# Side-chain changes in a minibinder against a SnoaL-like protein

A tryptophan, with its broad indole ring, stands on one of the strands lining the binding site of this bacterial SnoaL-like protein. Around it lie other aromatic and aliphatic side chains, charged loops and a helical stretch.

Target sequence: MFHSPVVHTPQAGKAVPRGYLPAALAVIINDSFRYQRELYGENDAVPEFQVELDGIAVNGVDMIHWNAEGRITEFKVMLRPLKAVTLIHEKMAAMLQAARR

Starting design, a 92-residue helical minibinder: GKKARKVFVKIAARFLRRKRKKAKGDKSRRDLVSELSRAFRRLLRFARTGSRSDARALYDALAKAVEKTDDPDDADQYAILAFLLLRAALSQ

Co-folded model of the target and the binder:
Amino acid sequence: MFHSPVVHTPQAGKAVPRGYLPAALAVIINDSFRYQRELYGENDAVPEFQVELDGIAVNGVDMIHWNAEGRITEFKVMLRPLKAVTLIHEKMAAMLQAARR
Amino acid sequence: GKKARKVFVKIAARFLRRKRKKAKGDKSRRDLVSELSRAFRRLLRFARTGSRSDARALYDALAKAVEKTDDPDDADQYAILAFLLLRAALSQ
């Protein structure tokens, strides 16, 4: 289950690839992206990251859990500061509007 | 980093191995799992040795392959795994 940092309702089904993929690609394909602290347990990953988007510093953390089959059962993304949350929300909204066409 | 990539490679391998086992006797599902396995390996190889634009093109191709799956929960898994692998591989 995917937990958007700007939408508190969990997302399921194919909507995650179509709704968040374009915005996620913009974050991924960015030379400033760096992992900070990385914490790993037996079935959990908590990587913190830093990235700059549109001149705004984005600091975030993923909380990821998987089961014995390798199925990811939780993927939660938390972001700071407020400016970063607002920026990501605007980018996701623009992508969703474009995808409806 | 290196740690994230190793972890997510293991998760992806375990998930694909499970899906291949469940696809036994189902040619369509077996062919899809093979296609996805190849796409993940290409993604990791090009992310390590190619340009970031090449990695984006490979990620887009993987996303299109994921749209072929008939199980939306599996489609989400492949998309999440591809995203995590690409991000980890490009963050060096």
């Amino acid at each position: 289950m995917f937990h958007s940092p700007v939408v508190h309702t969990p997302q399921a089904g194919k909507a995650v690839p179509r709704g968040y993929l374009p915005a996620a690609l913009a974050v991924i394909i960015n030379d400033s992206f760096r992992y900070q602290r990385e914490l790993y347990g037996e079935n959990d990953a908590v990587p913190e990251f830093q990235v700059e988007l549109d001149g705004i510093a984005v600091n975030g953390v993923d909380m990821i859990h998987w089961n014995a089959e390798g199925r990811i059962t939780e993927f939660k993304v938390m972001l700071r500061p407020l400016k970063a949350v607002t920026l990501i929300h605007e980018k996701m909204a623009a992508m969703l509007q474009a995808a409806r066409r | 980093g290196k740690k994230a990539r190793k972890v997510f490679v293991k998760i992806a391998a375990r998930f694909l191995r499970r899906k291949r086992k469940k696809a036994k006797g189902d040619k369509s599902r077996r062919d899809l799992v093979s296609e996805l396995s190849r796409a993940f390996r290409r993604l990791l190889r090009f992310a390590r040795t190619g340009s970031r634009s090449d990695a984006r093109a490979l990620y887009d191709a993987l996303a299109k392959a994921v749209e072929k799956t008939d199980d939306p929960d599996d489609a989400d898994q492949y998309a999440i795994l591809a995203f995590l692998l690409l991000r980890a591989a490009l963050s060096q």

All structures and binding effects here were computed, and none was measured. The binder met the target mainly through helices 1 and 4. Each step altered the parent, meaning the best design up to that point, and was compared with it.

## 1. Arg52 to Val and Leu90 to Val

Binder Arg52, in helix 3, formed a salt bridge with target Asp31, while Leu90, in helix 4, grazed target Ile29. Replacing both with valine strengthened the predicted interaction, and this design became the parent.

Val52 had no steady contact, but Val90 packed against target Ile29 and Asp31. Binder Leu81 lost its packing on target Ile72. The compact valine at 90 may have fitted the target loop better, though neither change was tried alone.

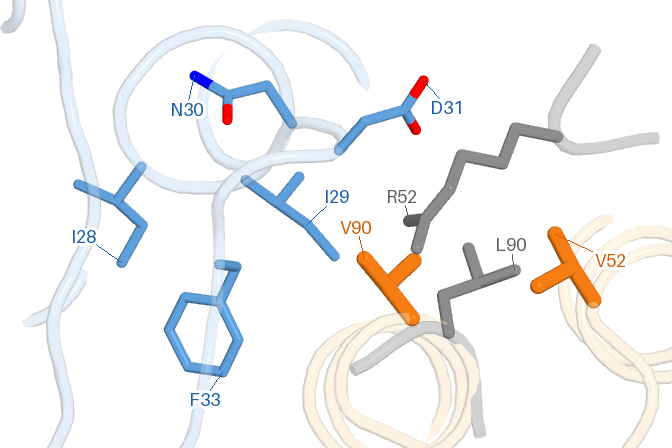
Leu90 to Val and Arg52 to Val with target Ile29, Asp31 and Phe33, showing old side chains in gray, new ones in orange and target residues in blue. Here and below, any dashes link polar atoms that lie close in one sampled model; the text counts only contacts that most of the models share.

## 2. Val7 to Ser

Binder Val7, in helix 1, rested against target Tyr40 and Trp66. For predicted binding, serine here was harmful, and the parent stayed.

Ser7 kept Tyr40 but lost Trp66. A small polar side chain probably covered these aromatic rings less well.

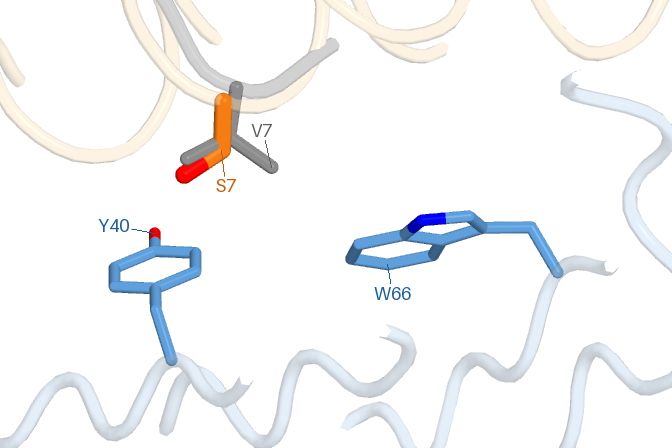
Val7 to Ser with target Tyr40 and Trp66.

## 3. Val7 to Phe and Ser91 to Phe

Binder Val7 spanned target Tyr40 and Trp66. Ser91, ending helix 4, touched target Phe33 and Tyr35 and hydrogen-bonded to the latter's backbone. When both became phenylalanine, modelled binding declined sharply, and the pair was dropped.

Phe7 lost Trp66, as serine had. Phe91 added target Ile29 but gave up the hydrogen bond, and binder Ala4 came away from target Tyr35. Either ring may have been too bulky.

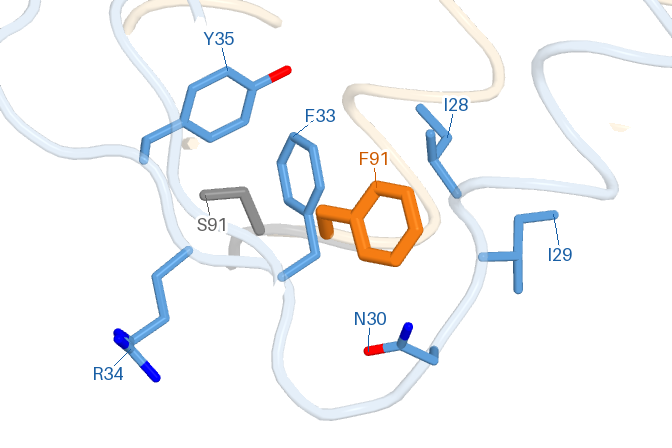
Ser91 to Phe with target Ile29, Phe33 and Tyr35.

## 4. Tyr59 to Lys

Binder Tyr59, in helix 3, leaned on target Leu25. With lysine there, predicted affinity hardly moved, so the parent stayed.

Lys59 only brushed Leu25. Elsewhere, binder Asp76 gained contacts with target Pro17 and Arg18, while binder Phe8 lost target Ala45. Gains and losses may have cancelled.

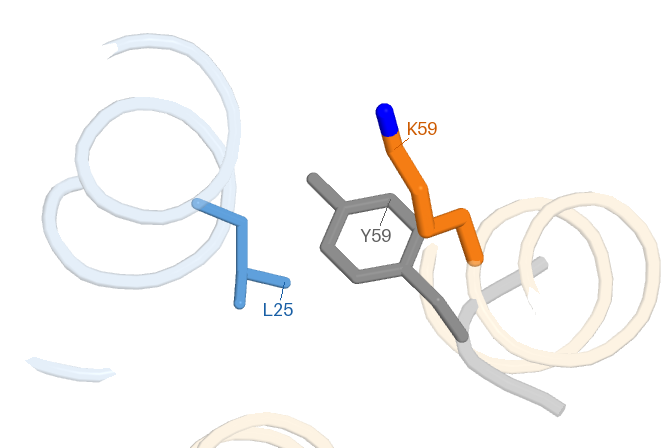
Tyr59 to Lys with target Leu25, the old binder laid onto the new pose.

## 5. Arg87 to Tyr

Binder Arg87, in helix 4, packed on target Ile29, Phe33 and Tyr35, hydrogen-bonded to Tyr35 and formed a salt bridge with Asp62. With tyrosine, the computed association seemed to deteriorate greatly, and the change was discarded.

Tyr87 touched target Phe33, Pro47 and Phe49 and hydrogen-bonded to Asp62, but a neutral hydroxyl could not supply the charge pair. Binder Phe8 also lost target Ala45 and Ile64. Arginine probably suited this spot because its long stem could lie along nonpolar groups while its tip met the carboxylate.

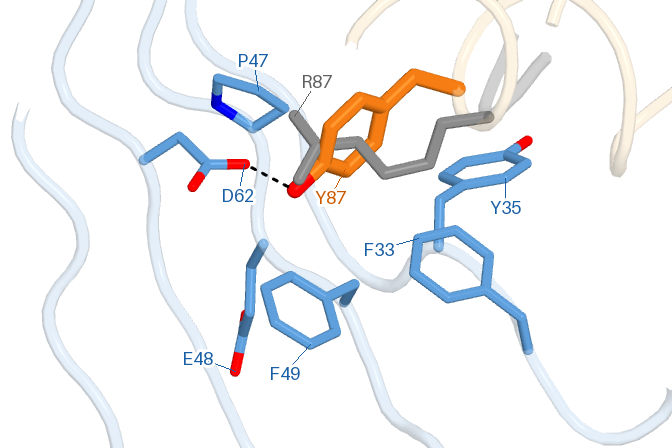
Arg87 to Tyr with target Phe33, Tyr35, Pro47, Phe49 and Asp62, the old binder laid onto the new pose.

## 6. Pro72 to Ile

Binder Pro72, early in helix 4, made glancing contact with target Ala15. Isoleucine left the predicted interaction essentially alone and was not kept.

Ile72 packed on target Gly13, and binder Val66 gained contacts with target Lys14 and Pro17. Extra contact along this loop apparently offered little.

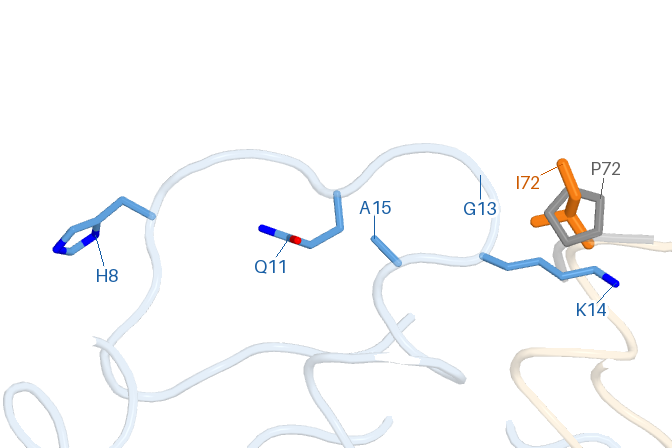
Pro72 to Ile with target Gly13, Lys14 and Ala15.

## 7. Ile11 to Val

Binder Ile11, in helix 1, sat against target Trp66 and Gly70. Shortening it to valine was beneficial for modelled binding, and this design became the parent.

Val11 touched the same residues, so the contacts did not explain the gain. Losing a carbon may have eased a tight fit beside the indole.

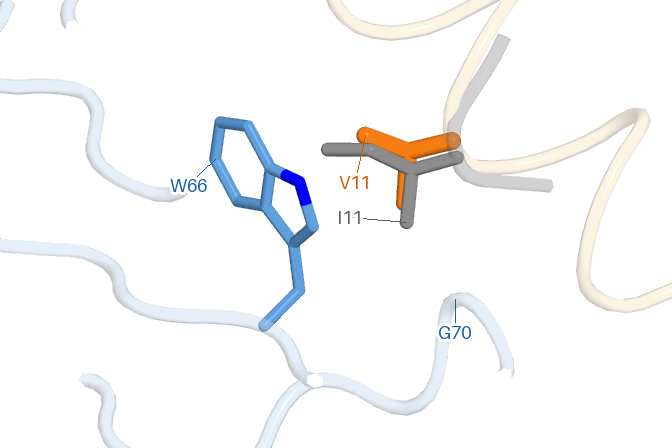
Ile11 to Val with target Trp66 and Gly70.

## 8. Arg38 to Glu

Binder Arg38, in helix 2, had no lasting contact with the target. When its charge was reversed, predicted binding held steady, and the parent stayed.

Glu38 also made no steady contact. Despite some reshuffling around binder Ala4, Arg87 and Ser91, this position seemed too remote to matter.

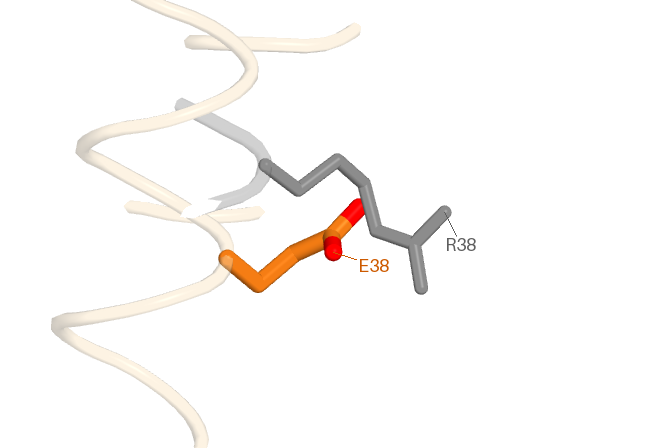
Arg38 to Glu, with no target residue close enough to be drawn.

## 9. Glu67 to Asp

In the parent, binder Glu67 of helix 3 had no steady target partner. With aspartate, computed affinity stayed about level, and the change was set aside.

Asp67 found no partner either, so shortening the acid probably mattered little. Binder Pro72 and Arg87 lost hydrogen bonds to target Arg18 and Tyr35, respectively, without evident cost.

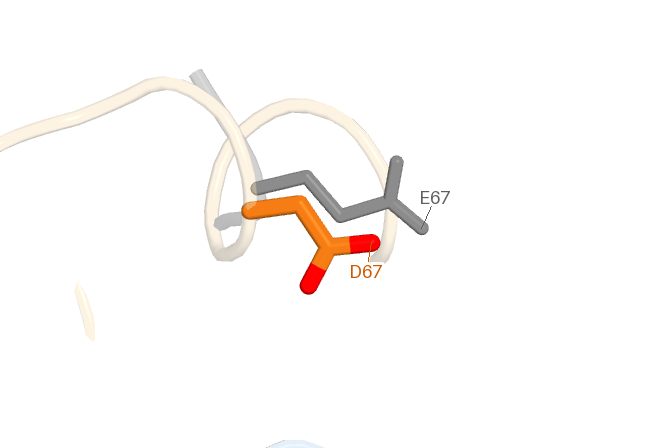
Glu67 to Asp, with no target residue near enough to show.

## 10. Ala79 to Leu

Binder Ala79, in helix 4, packed on target Pro22. With leucine, the modelled association seemed to improve, and this design became the parent.

Leu79 met the same proline and plausibly covered more of its nonpolar ring. Binder Ala4 and Arg87 gained hydrogen bonds to target Glu38 and Ile28, respectively, while binder Pro72 and Asp73 let go of target Arg18.

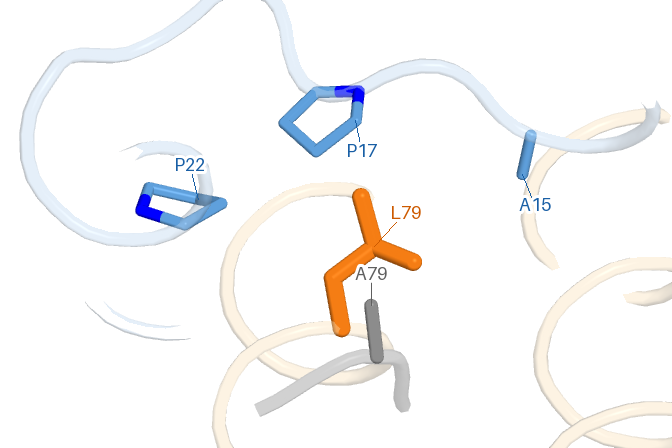
Ala79 to Leu with target Ala15, Pro17 and Pro22.

## 11. Lys3 to Arg and Arg14 to Glu

In helix 1, binder Lys3 lay on target Tyr40, and Arg14 lay along target Ala68, Glu69 and Gly70. Together, Arg3 and Glu14 left the predicted interaction much as it was, and neither was kept.

Arg3 retained Tyr40 and hydrogen-bonded to the backbone of target Glu38. Glu14 lost Ala68 and placed an acid beside Glu69. The changes may have offset each other, or both may have been minor.

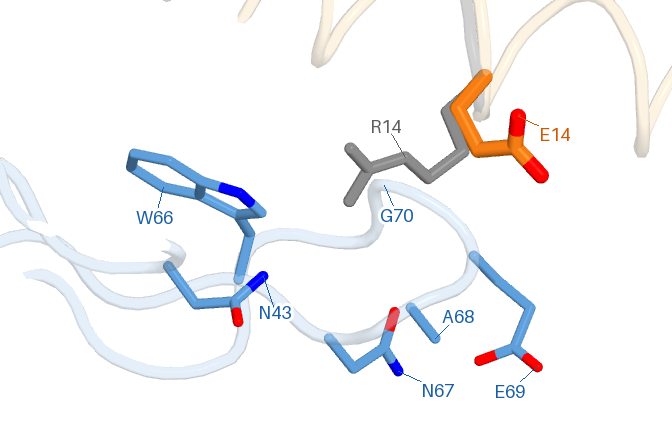
Arg14 to Glu with target Ala68, Glu69 and Gly70.

## 12. Lys3 to Tyr and Phe15 to Ile

Binder Lys3 touched target Tyr40. Phe15, also in helix 1, packed on target Gly70 and Arg71 and shared a backbone hydrogen bond with Glu69. Introducing Tyr3 and Ile15 was very harmful to predicted binding, and the parent stayed.

The pose shifted. Tyr3 moved to target Tyr35, Gln36 and Glu38, and Ile15 to Trp66, Gly70 and Ile72. Binder Val7 lost Trp66, and Phe8 lost target Ala45 and Ile64. Unseating helix 1 was the likely cost, but either change could have caused it.

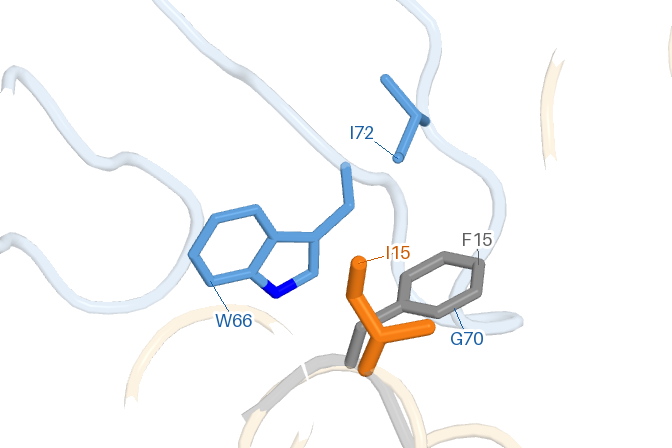
Phe15 to Ile with target Trp66, Gly70 and Ile72, the old binder laid onto the new pose.

## 13. Arg56 to Ala

Binder Arg56, in helix 3, made no persistent target contact. When it was trimmed to alanine, modelled binding was about the same, and the parent stayed.

Ala56 made none either, suggesting that the long charged side chain had contributed little.

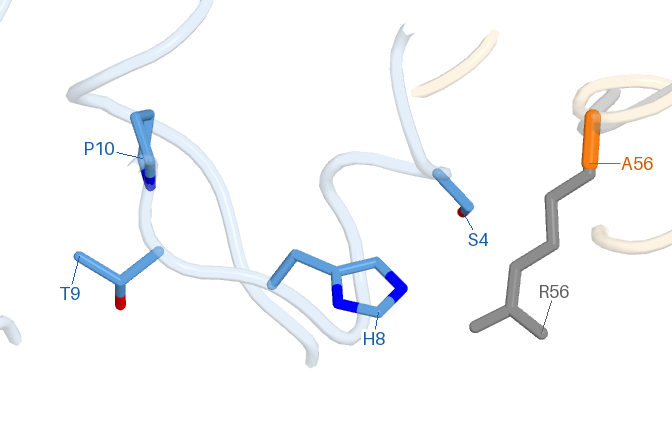
Arg56 to Ala with target Ser4, His8, Thr9 and Pro10.

## 14. Ile80 to Val and Phe83 to Tyr

In helix 4, binder Ile80 nestled among target Leu21, Pro22, Leu25 and Phe75, while Phe83 covered Leu25 and Ala26. Under Val80 and Tyr83, expected affinity barely moved, and the pair was not adopted.

Both kept their partners, and Tyr83 added target Val6, although binder Leu86 lost target Ile29. These conservative changes probably preserved the hydrophobic fit.

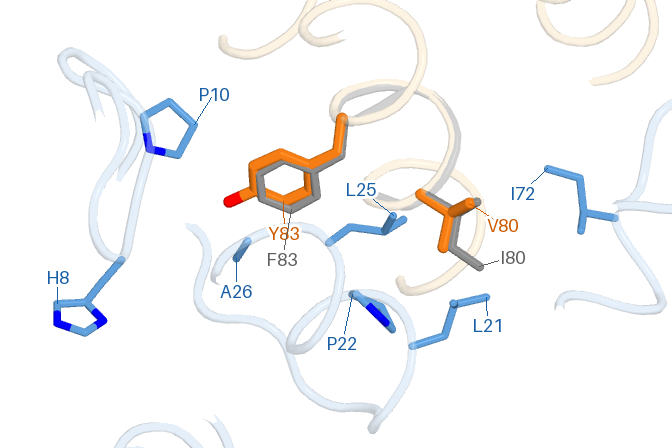
Ile80 to Val and Phe83 to Tyr with target Leu21, Pro22, Leu25 and Ala26.

## 15. Tyr59 to Leu

In this parent, binder Tyr59 only skimmed target Ala15. With leucine, the predicted association seemed to deteriorate, and tyrosine stayed.

Leu59 had no steady target contact. So faint a loss did not explain the result, especially as lysine had been tolerated in an earlier parent.

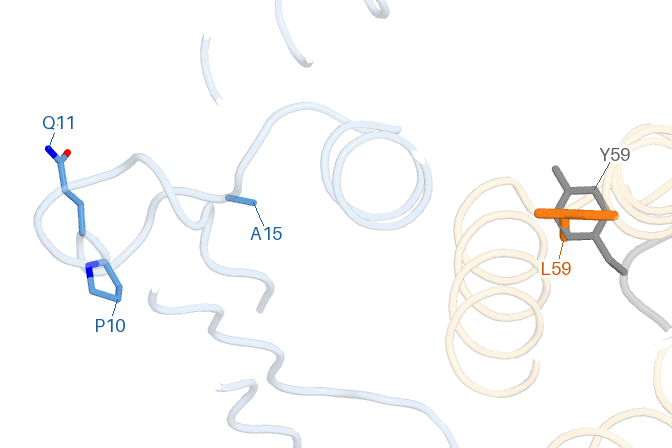
Tyr59 to Leu with target Pro10, Gln11 and Ala15.

## 16. Arg56 to Lys and Tyr59 to Phe

Binder Arg56 had no steady partner, and Tyr59 lightly touched target Ala15. Lys56 and Phe59 together left the computed interaction about unchanged and were not carried forward.

Lys56 remained free, while Phe59 packed on target Pro10. The tyrosine hydroxyl appeared dispensable.

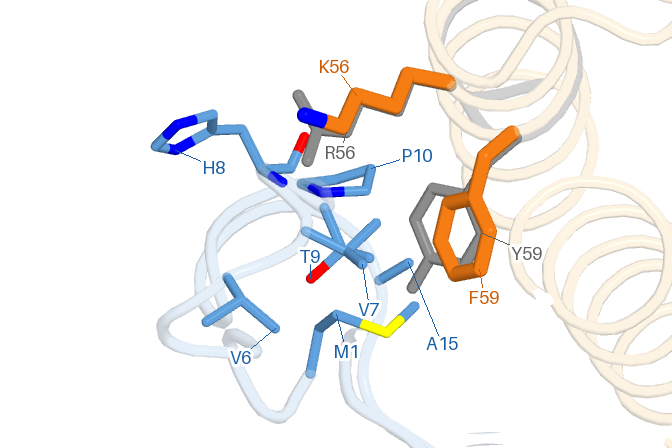
Arg56 to Lys and Tyr59 to Phe with target His8, Pro10 and Ala15.

## 17. Ile80 to Phe and Leu81 to Val

Binder Ile80 contacted target Leu21, Pro22, Leu25 and Phe75, and neighboring Leu81 grazed target Ile72. Combining Phe80 with Val81 was harmful to predicted binding, so the parent stayed.

Phe80 kept Leu25 and Phe75 and reached Ile72, but lost Leu21 and Pro22. Val81 had no steady contact. The ring may have fitted poorly where isoleucine and valine sat comfortably, though the change at 81 could share the blame.

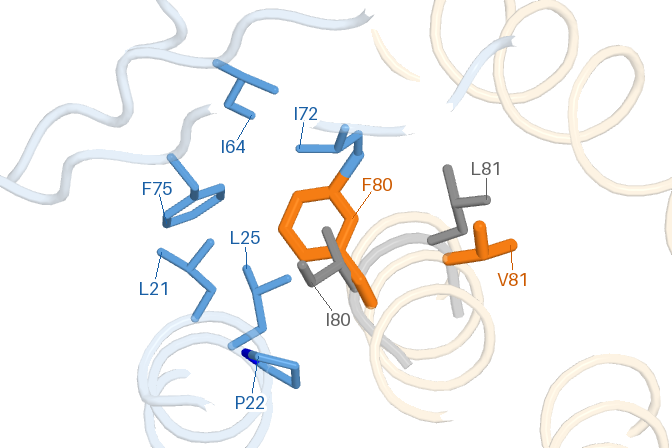
Ile80 to Phe and Leu81 to Val with target Leu21, Pro22, Leu25, Ile72 and Phe75.

## 18. Gln77 to Ile

Binder Gln77, in helix 4, packed on target Arg71 and Ile72 and hydrogen-bonded to the latter's backbone. When isoleucine was introduced, modelled binding held steady, and glutamine stayed.

Ile77 kept only Arg71, and binder Phe15 lost its backbone bond to target Glu69. New contacts may have compensated: binder Leu81 reached target Ile72, and binder Pro72 and Asp73 regained target Arg18.

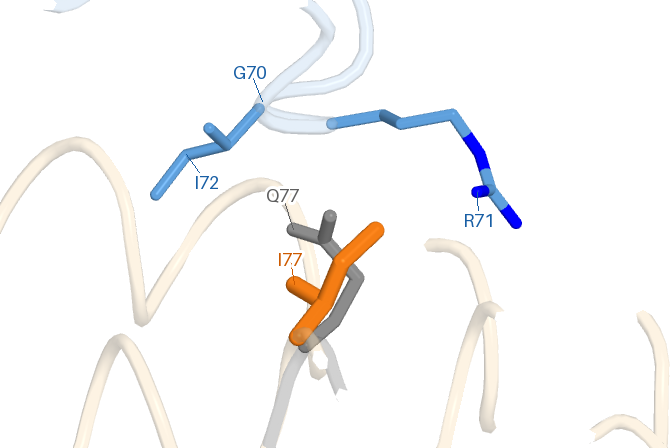
Gln77 to Ile with target Gly70, Arg71 and Ile72.

## The resulting design

The best design came from step 10 and carried Ile11 to Val, Arg52 to Val, Ala79 to Leu and Leu90 to Val. It was predicted to bind far better than the start, with a confidently modelled interface.

Final sequence: GKKARKVFVKVAARFLRRKRKKAKGDKSRRDLVSELSRAFRRLLRFARTGSVSDARALYDALAKAVEKTDDPDDADQYLILAFLLLRAAVSQ

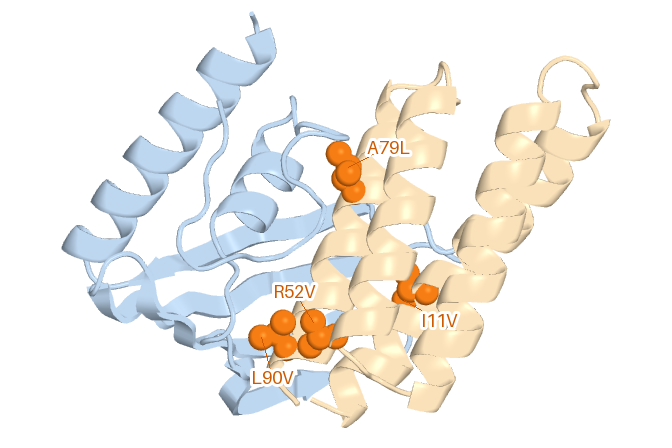
The whole final complex, with the target pale blue, the binder pale orange and side chains that differ from the start as orange spheres.

## What this target wants from a binder

On binder helix 1, the predictions favored compact nonpolar side chains, with valines at 7 and 11 against target Trp66. Phe8 on target Ala45 and Ile64, and Phe15 on target Gly70 and Arg71, completed that face.

On helix 4, they favored leucine at 79 over target Pro22, a branched aliphatic residue at 80 against target Leu21, Leu25 and Phe75, and arginine at 87 paired with target Asp62. An aromatic ring at 83 and small residues at 90 and 91 accompanied these, though none was tested alone.

The predictions argued against serine at binder position 7, leucine at 59 and especially tyrosine at 87. New aromatic rings at 3, 7, 80 and 91 also warranted caution, although each appeared only in a paired change. Binder positions 38, 56 and 67 tolerated the changes tried, and the modelled interface depended far more on close-fitting nonpolar side chains and a well-placed arginine.